Editing a minibinder against a putative quinol monooxygenase

The target was a putative quinol monooxygenase from Cyanophyceae.

Target sequence: MTVPTMHVVARIVAQAGCEEALRSALLALVEQTRQEPGCIRYDLFQNPADSTEFVTMEEWQDEAAIATHLAGEAVQSALAKCAPLLAKSPEIISYVKISA

Starting minibinder sequence: NNLQKIFGIVMLILPVVKAAADGGDEEFREAIRIVDEEIERYKGNPIMAEAYRRLRELAEKIHKDPGVDVDALLKEYRPYLAPAFAELLKQDQ

Predicted starting complex, target first:
Amino acid sequence: MTVPTMHVVARIVAQAGCEEALRSALLALVEQTRQEPGCIRYDLFQNPADSTEFVTMEEWQDEAAIATHLAGEAVQSALAKCAPLLAKSPEIISYVKISA
Amino acid sequence: NNLQKIFGIVMLILPVVKAAADGGDEEFREAIRIVDEEIERYKGNPIMAEAYRRLRELAEKIHKDPGVDVDALLKEYRPYLAPAFAELLKQDQ
């Protein structure tokens, strides 16, 4: 029996007027994160009906890969750039895929 | 469970830094109060308590000096904050 991969969805909302700055910071994070060991998938989405809303859809080999990512320099740099741009605290939730 | 606690660290760091940088004194005091609750909650875990104490110190530096380079401070503080993520994984067997 194999342990399923971990999926993460993060919802990140910019203050009005900060959309492009947030988009740029998150795209830089995507580029760096995709190179990390244990990162299977890391995609960034923007809500076409609400340009302030961004979502990452992520897949990781295991919890250790996620913890290493969150402790890493790429995330720490993104936190510094993103903190003043956000309307509210991000919502980050992990899932296990239950469909084939 | 452990993963949700790990996410909790990130979800706390961002609003604390934002409140310290952009908030008035009331928002800052509330952010500090929340961090102090985490320090007390983790008083039996030196790694976790130290991470939150350093977050508190970081927030104070940001709030006190509006011109401070937040990115540079976070880089300086990463060695104290990062171990909390690994500490929460140690409950695996």
């Amino acid at each position: 029996m194999t342990v399923p991969t971990m999926h993460v969805v993060a919802r990140i909302v910019a203050q009005a007027g900060c959309e492009e700055a947030l988009r740029s910071a998150l795209l830089a994070l995507v580029e760096q994160t995709r190179q990390e060991p244990g990162c299977i998938r890391y995609d960034l989405f923007q809500n076409p009906a609400d340009s302030t809303e961004f979502v990452t859809m992520e897949e990781w080999q295991d919890e250790a890969a996620i913890a290493t990512h969150l402790a890493g320099e790429a995330v720490q740099s993104a936190l510094a750039k993103c903190a003043p741009l956000l309307a509210k605290s991000p919502e980050i939730i992990s899932y296990v895929k239950i469909s084939a | 469970n452990n993963l949700q606690k790990i996410f909790g660290i990130v979800m706390l760091i961002l609003p604390v830094v934002k409140a310290a940088a952009d908030g008035g004194d009331e928002e800052f005091r509330e952010a500090i109060r929340i961090v102090d609750e985490e320090i007390e909650r983790y008083k039996g875990n030196p790694i976790m308590a130290e991470a939150y104490r350093r977050l508190r110190e970081l927030a104070e530096k940001i709030h006190k000096d509006p011109g401070v380079d937040v990115d540079a401070l976070l880089k300086e503080y990463r060695p104290y904050l990062a171990p909390a993520f690994a500490e929460l994984l140690k409950q695996d067997q």

All structures and binding outcomes were computed predictions, not measurements.

1. The first round made the edit L89D in the starting design, which was the initial parent (the best design so far), and gave a poorer predicted binder. L89, on binder helix 4, had rested against target E63, A64 and A67, and with aspartate the binder could not be placed reliably. Trading a hydrophobic side chain for a negative charge beside target E63 probably both removed packing and added repulsion.

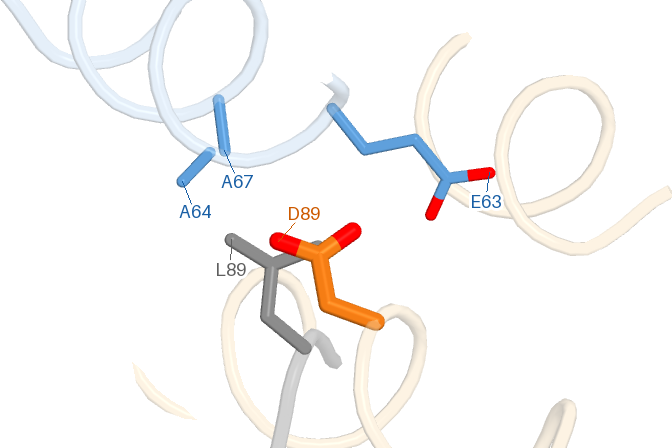
Binder edit L89D beside target E63, A64 and A67, with the old side chain in gray, the new one in orange and target residues in blue. Throughout, dashed lines are the polar contacts of just the one model drawn; some don't hold up in repeat predictions, and the text doesn't count them.

2. The edit I6R produced a far poorer predicted binder. I6, on binder helix 1, had only grazed target A67 and L70, yet the variant had no dependable binding geometry. A long, charged side chain may have been hard to accommodate against this nonpolar patch.

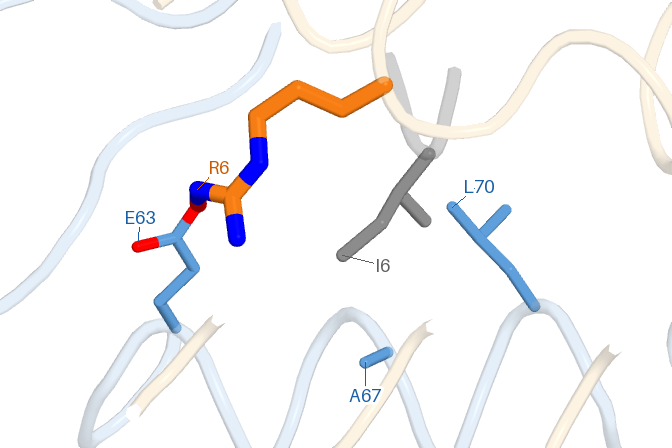
Binder edit I6R near target E63, A67 and L70.

3. With F7L, predicted binding was about unchanged, and the parent was kept. F7, on binder helix 1, had reached target V8, I66, L70, I92, I93 and S94, whereas leucine retained only I92. A few other contacts also disappeared, including a backbone hydrogen bond between binder M11 and target S89. A smaller hydrophobic residue apparently sufficed, although the contacts did not explain why these losses cost so little.

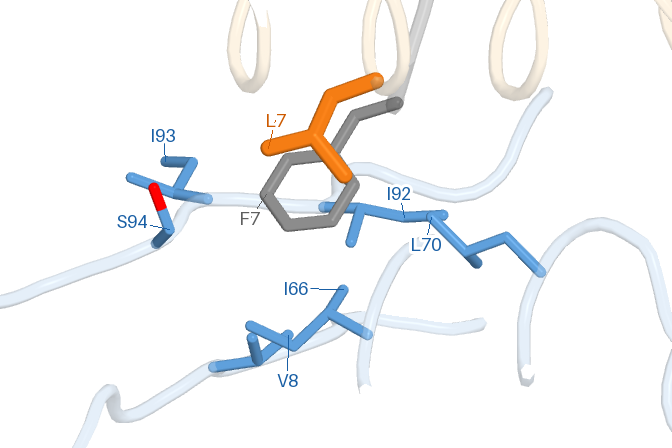
Binder edit F7L among target V8, I66, L70, I92, I93 and S94.

4. A82E + F85M, both on binder helix 4, gave a comparable predicted binder and was not carried forward. Glutamate only brushed target A71, where alanine had packed, and methionine kept just A67 of the ring's target partners A67, L70 and A71. Elsewhere some contacts were lost, but binder R78 gained target A71 and G72, and binder L81 gained A71, which may have compensated.

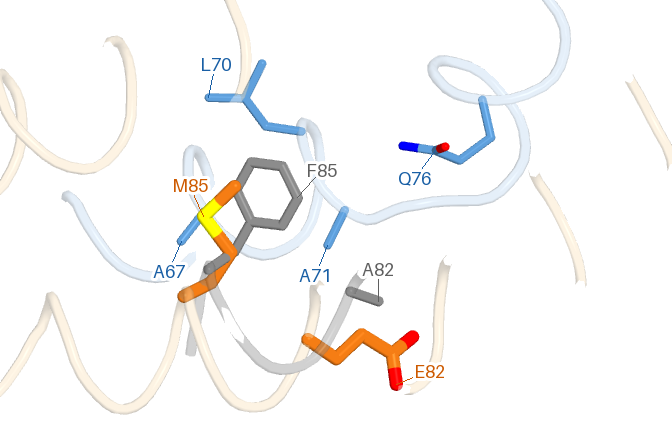
Binder edits A82E + F85M with target A67, L70, A71 and Q76.

5. D22G made neither a better nor a poorer predicted binder, so the parent stayed. D22, on binder helix 1, had lain just within reach of target P84, and glycine made no lasting contact. The position seemed peripheral to the interface.

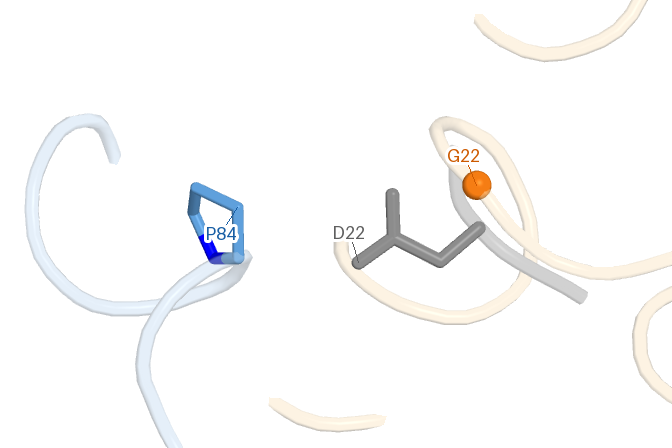
Binder edit D22G near target P84.

6. The pair I13R + K18W yielded a far poorer predicted binder. On binder helix 1, I13 had lightly touched target L79 and K18 had lain against target A83. No convincing complex emerged for the variant. Either large side chain might have crowded this nonpolar surface, but their effects could not be separated.

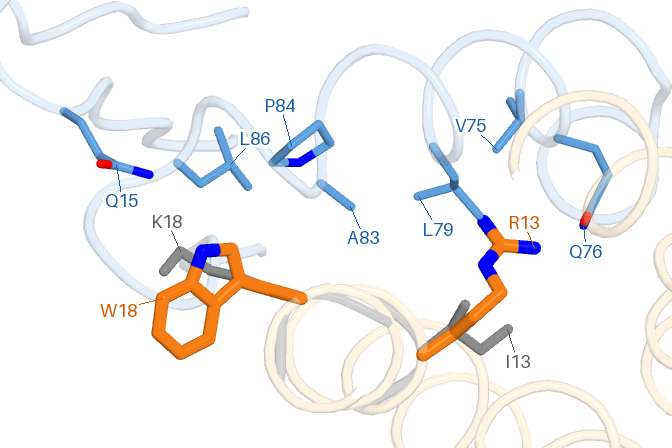
Binder edits I13R + K18W, overlaid on the parent's pose, with target residues including Q76, L79, A83 and P84.

7. Combining K18R + F85Q led to a much poorer predicted binder. Binder K18 had contacted target A83, and F85 had covered target A67, L70 and A71, but the variant's placement was uncertain. Since methionine had been tolerated at position 85 in round 4, polar glutamine on a hydrophobic patch was a plausible cause, though K18R could not be excluded.

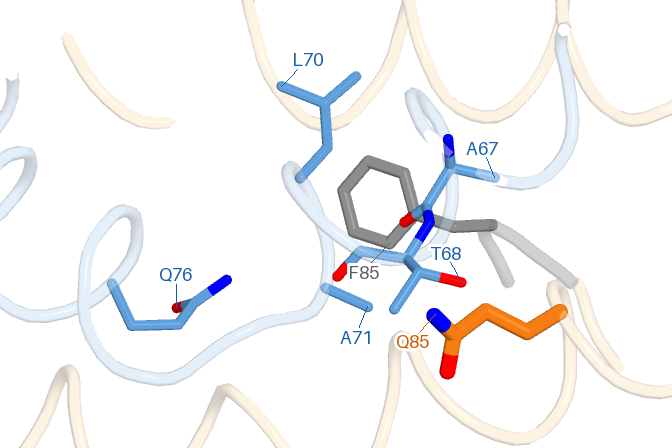
Binder edit F85Q, overlaid on the parent's pose, with target A67, T68, L70, A71 and Q76.

8. The F7E variant was a poorer predicted binder. Glutamate replaced the ring that had sat among target V8, I66, L70 and I92, and no well-defined pose was found. Together with the tolerance of leucine in round 3, this suggested that the site needed a hydrophobic side chain more than an aromatic one. Burying a charge without a partner is generally costly.

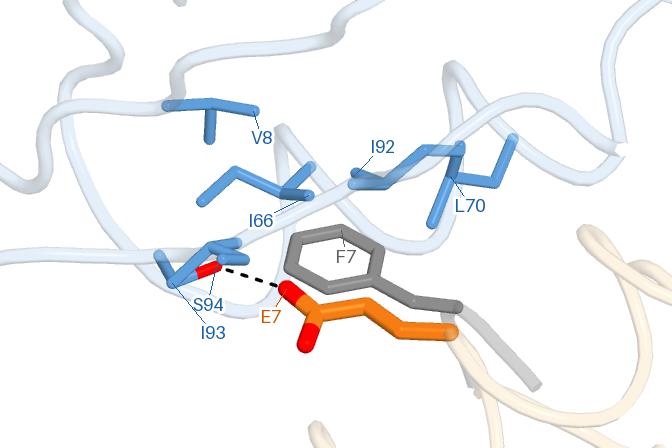
Binder edit F7E among target V8, I66, L70, I92, I93 and S94.

9. The edit I13E produced a far better predicted binder, which became the parent. On binder helix 1, isoleucine had only skimmed target L79, whereas glutamate packed against target Q76, a polar neighbour that may have suited it. The whole binder also shifted. Its L3 left target I66 and gained V8, I92 and I93, while its F7 gave up target V8 and I93. The gain may therefore have reflected the new seating as much as the local contact.

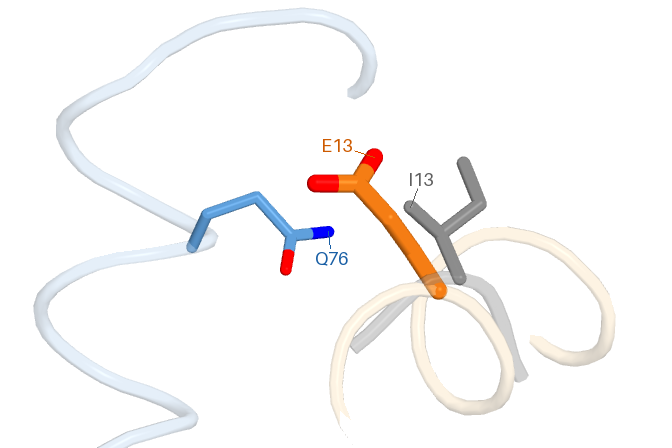
Binder edit I13E beside target Q76, with the earlier binder overlaid on the new pose.

10. L14V made the new parent a poorer predicted binder. Leucine, on binder helix 1, had packed against target A80, and valine touched both L79 and A80, so lost contacts did not account for the result. Valine is shorter, branches close to the backbone and favors helices less than leucine, any of which could have impaired the fit.

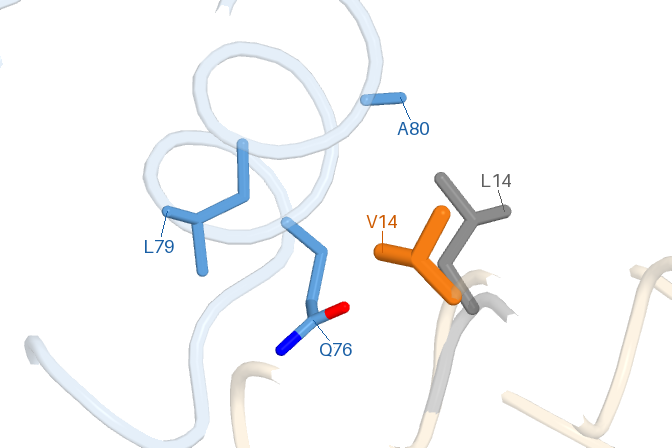
Binder edit L14V with target Q76, L79 and A80.

11. M11A + L14V gave a poorer predicted binder than the parent. M11, on binder helix 1, had lain against target L79 and P90, while alanine scarcely reached L79. Binder V14 again met target L79 and A80. Because L14V alone had caused a similar setback, there was no clear sign that trimming the methionine added to it.

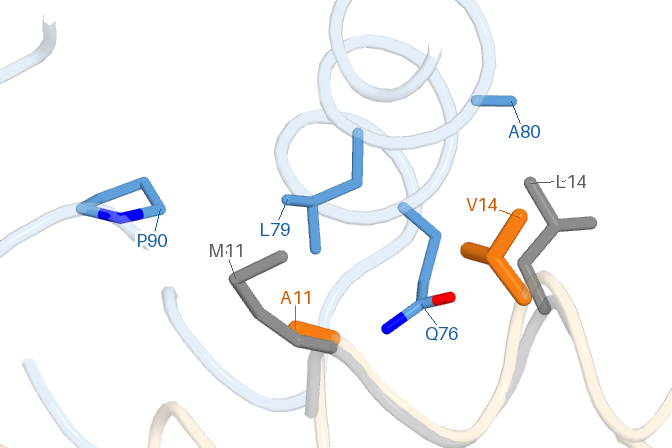
Binder edits M11A + L14V with target Q76, L79, A80 and P90.

12. With D71E, on binder helix 4, the design was a poorer predicted binder. Aspartate had made no persistent target contact in this parent, but the longer glutamate reached target A80, and the pose moved. Binder L3 exchanged target V8, I92 and I93 for E63 and I66, and binder Q4 gained a hydrogen bond to target S94. This partly reversed the rearrangement of round 9, which may explain why so conservative an edit was costly.

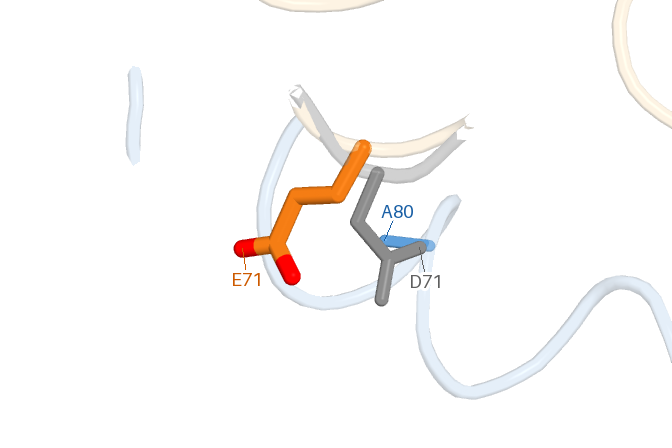
Binder edit D71E beside target A80, with the earlier binder overlaid on the new pose.

13. L3V + Q4I, near the start of binder helix 1, resulted in a far poorer predicted binder. L3 had packed against V8, I92, I93 and S94 on the target's strands, and valine kept only glancing contact with I92 and S94. Q4 had hydrogen-bonded to the backbone of target P90 and I92, which an isoleucine side chain cannot do. Binder V10 also lost target L70. Reduced packing and missing hydrogen bonds were both likely causes, but neither edit was tested alone.

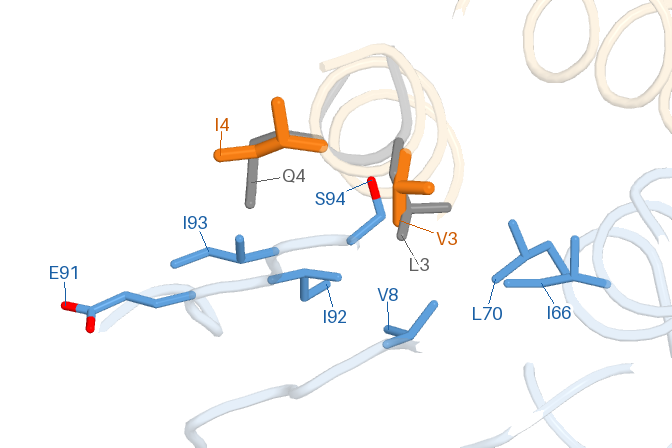
Binder edits L3V + Q4I with target residues including V8, E91, I92, I93 and S94.

14. The pair M11A + P79E yielded a better predicted binder, and both edits passed into the parent. Alanine gave up the methionine's packing against target L79 and P90, keeping only a light touch on L79. Position 79 of the binder, on helix 4, had no stable target contact before or after, so the contacts left the gain unexplained. Replacing a proline may have steadied the helix, or the small alanine may have eased the fit, but neither could be credited alone.

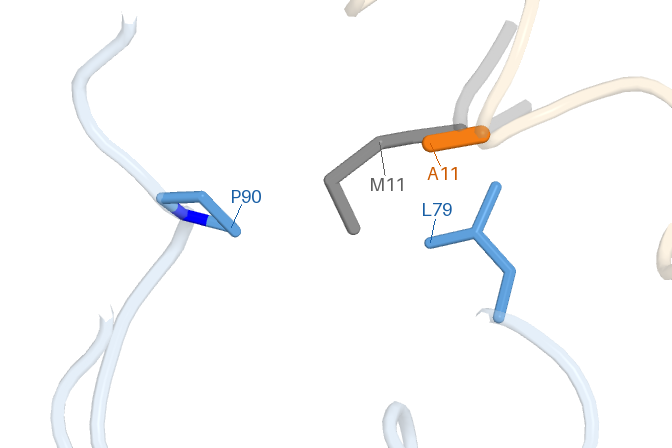
Binder edit M11A beside target L79 and P90.

15. Introducing F7Y + L14V gave a far poorer predicted binder. Tyrosine kept the phenylalanine's target partners L79, P90 and I92, valine kept target A80, and binder N1 and V10 even gained contacts. The drop exceeded that for L14V alone in the earlier parent, hinting that the tyrosine hydroxyl was unwelcome in these nonpolar surroundings, although F7Y was never isolated.

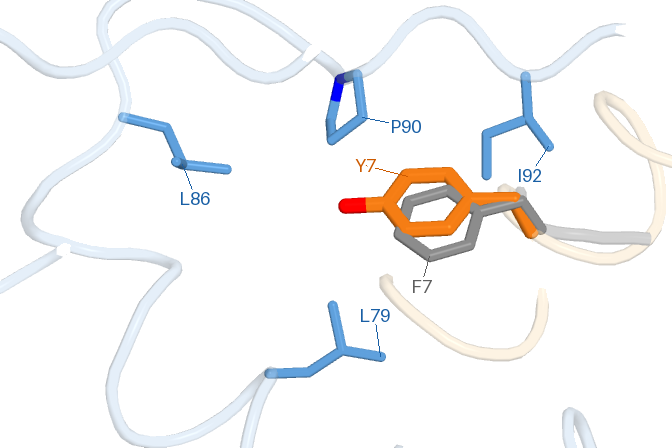
Binder edit F7Y among target L79, L86, P90 and I92.

16. The L14V + D71E variant was a poorer predicted binder, and the parent was retained. Binder V14 still met target A80, while binder E71 found no consistent partner. Binder R78 gained target A71, but binder E13 lost target Q76. That loss may have contributed, and each edit had already been unfavorable alone in the previous parent.

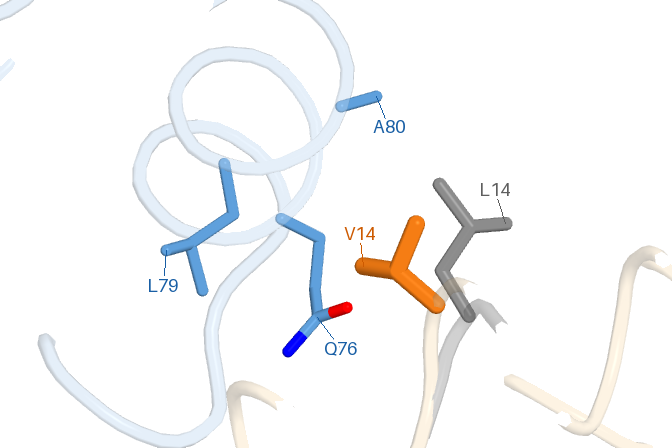
Binder edit L14V beside target Q76, L79 and A80.

The best design came from round 14 and carried M11A + I13E + P79E. It was a far better predicted binder than the starting design, with a confidently modelled interface.

Final sequence: NNLQKIFGIVALELPVVKAAADGGDEEFREAIRIVDEEIERYKGNPIMAEAYRRLRELAEKIHKDPGVDVDALLKEYREYLAPAFAELLKQDQ

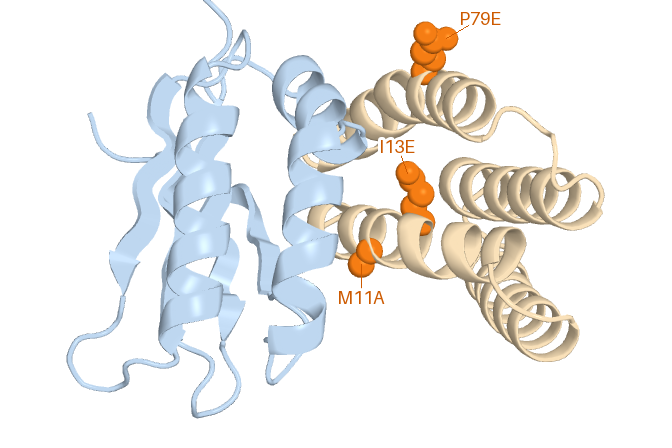
The whole final complex, with the target in pale blue, the binder in pale orange and the side chains that differ from the start as orange spheres.

Against this target, the predictions favored a binder whose helix 1 spanned the target's strands and a neighbouring helix. Binder L3 supplied hydrophobic reach to target V8, I92 and I93, and binder Q4 offered an amide to the backbone of target P90 and I92. A nonpolar side chain suited binder position 7, where phenylalanine lay against target L79, P90 and I92. Further along, glutamate at position 13, against target Q76, gave the clearest predicted gain, and leucine was preferred to valine at position 14, against target A80. On helix 4, the predictions favored hydrophobic residues at positions 85 and 89, covering the target helix from E63 to A71. Binder A11 and E79 were favored as a pair.

The predictions argued against arginine at binder position 6, acidic residues at 7 and 89, valine at 14 and lengthening D71 to glutamate. They also disfavored L3V + Q4I, I13R + K18W, K18R + F85Q and F7Y + L14V, though only as combinations. Overall, they favored keeping the hydrophobic patches covered by nonpolar side chains and placing polar groups where the target offered a polar side chain or exposed backbone.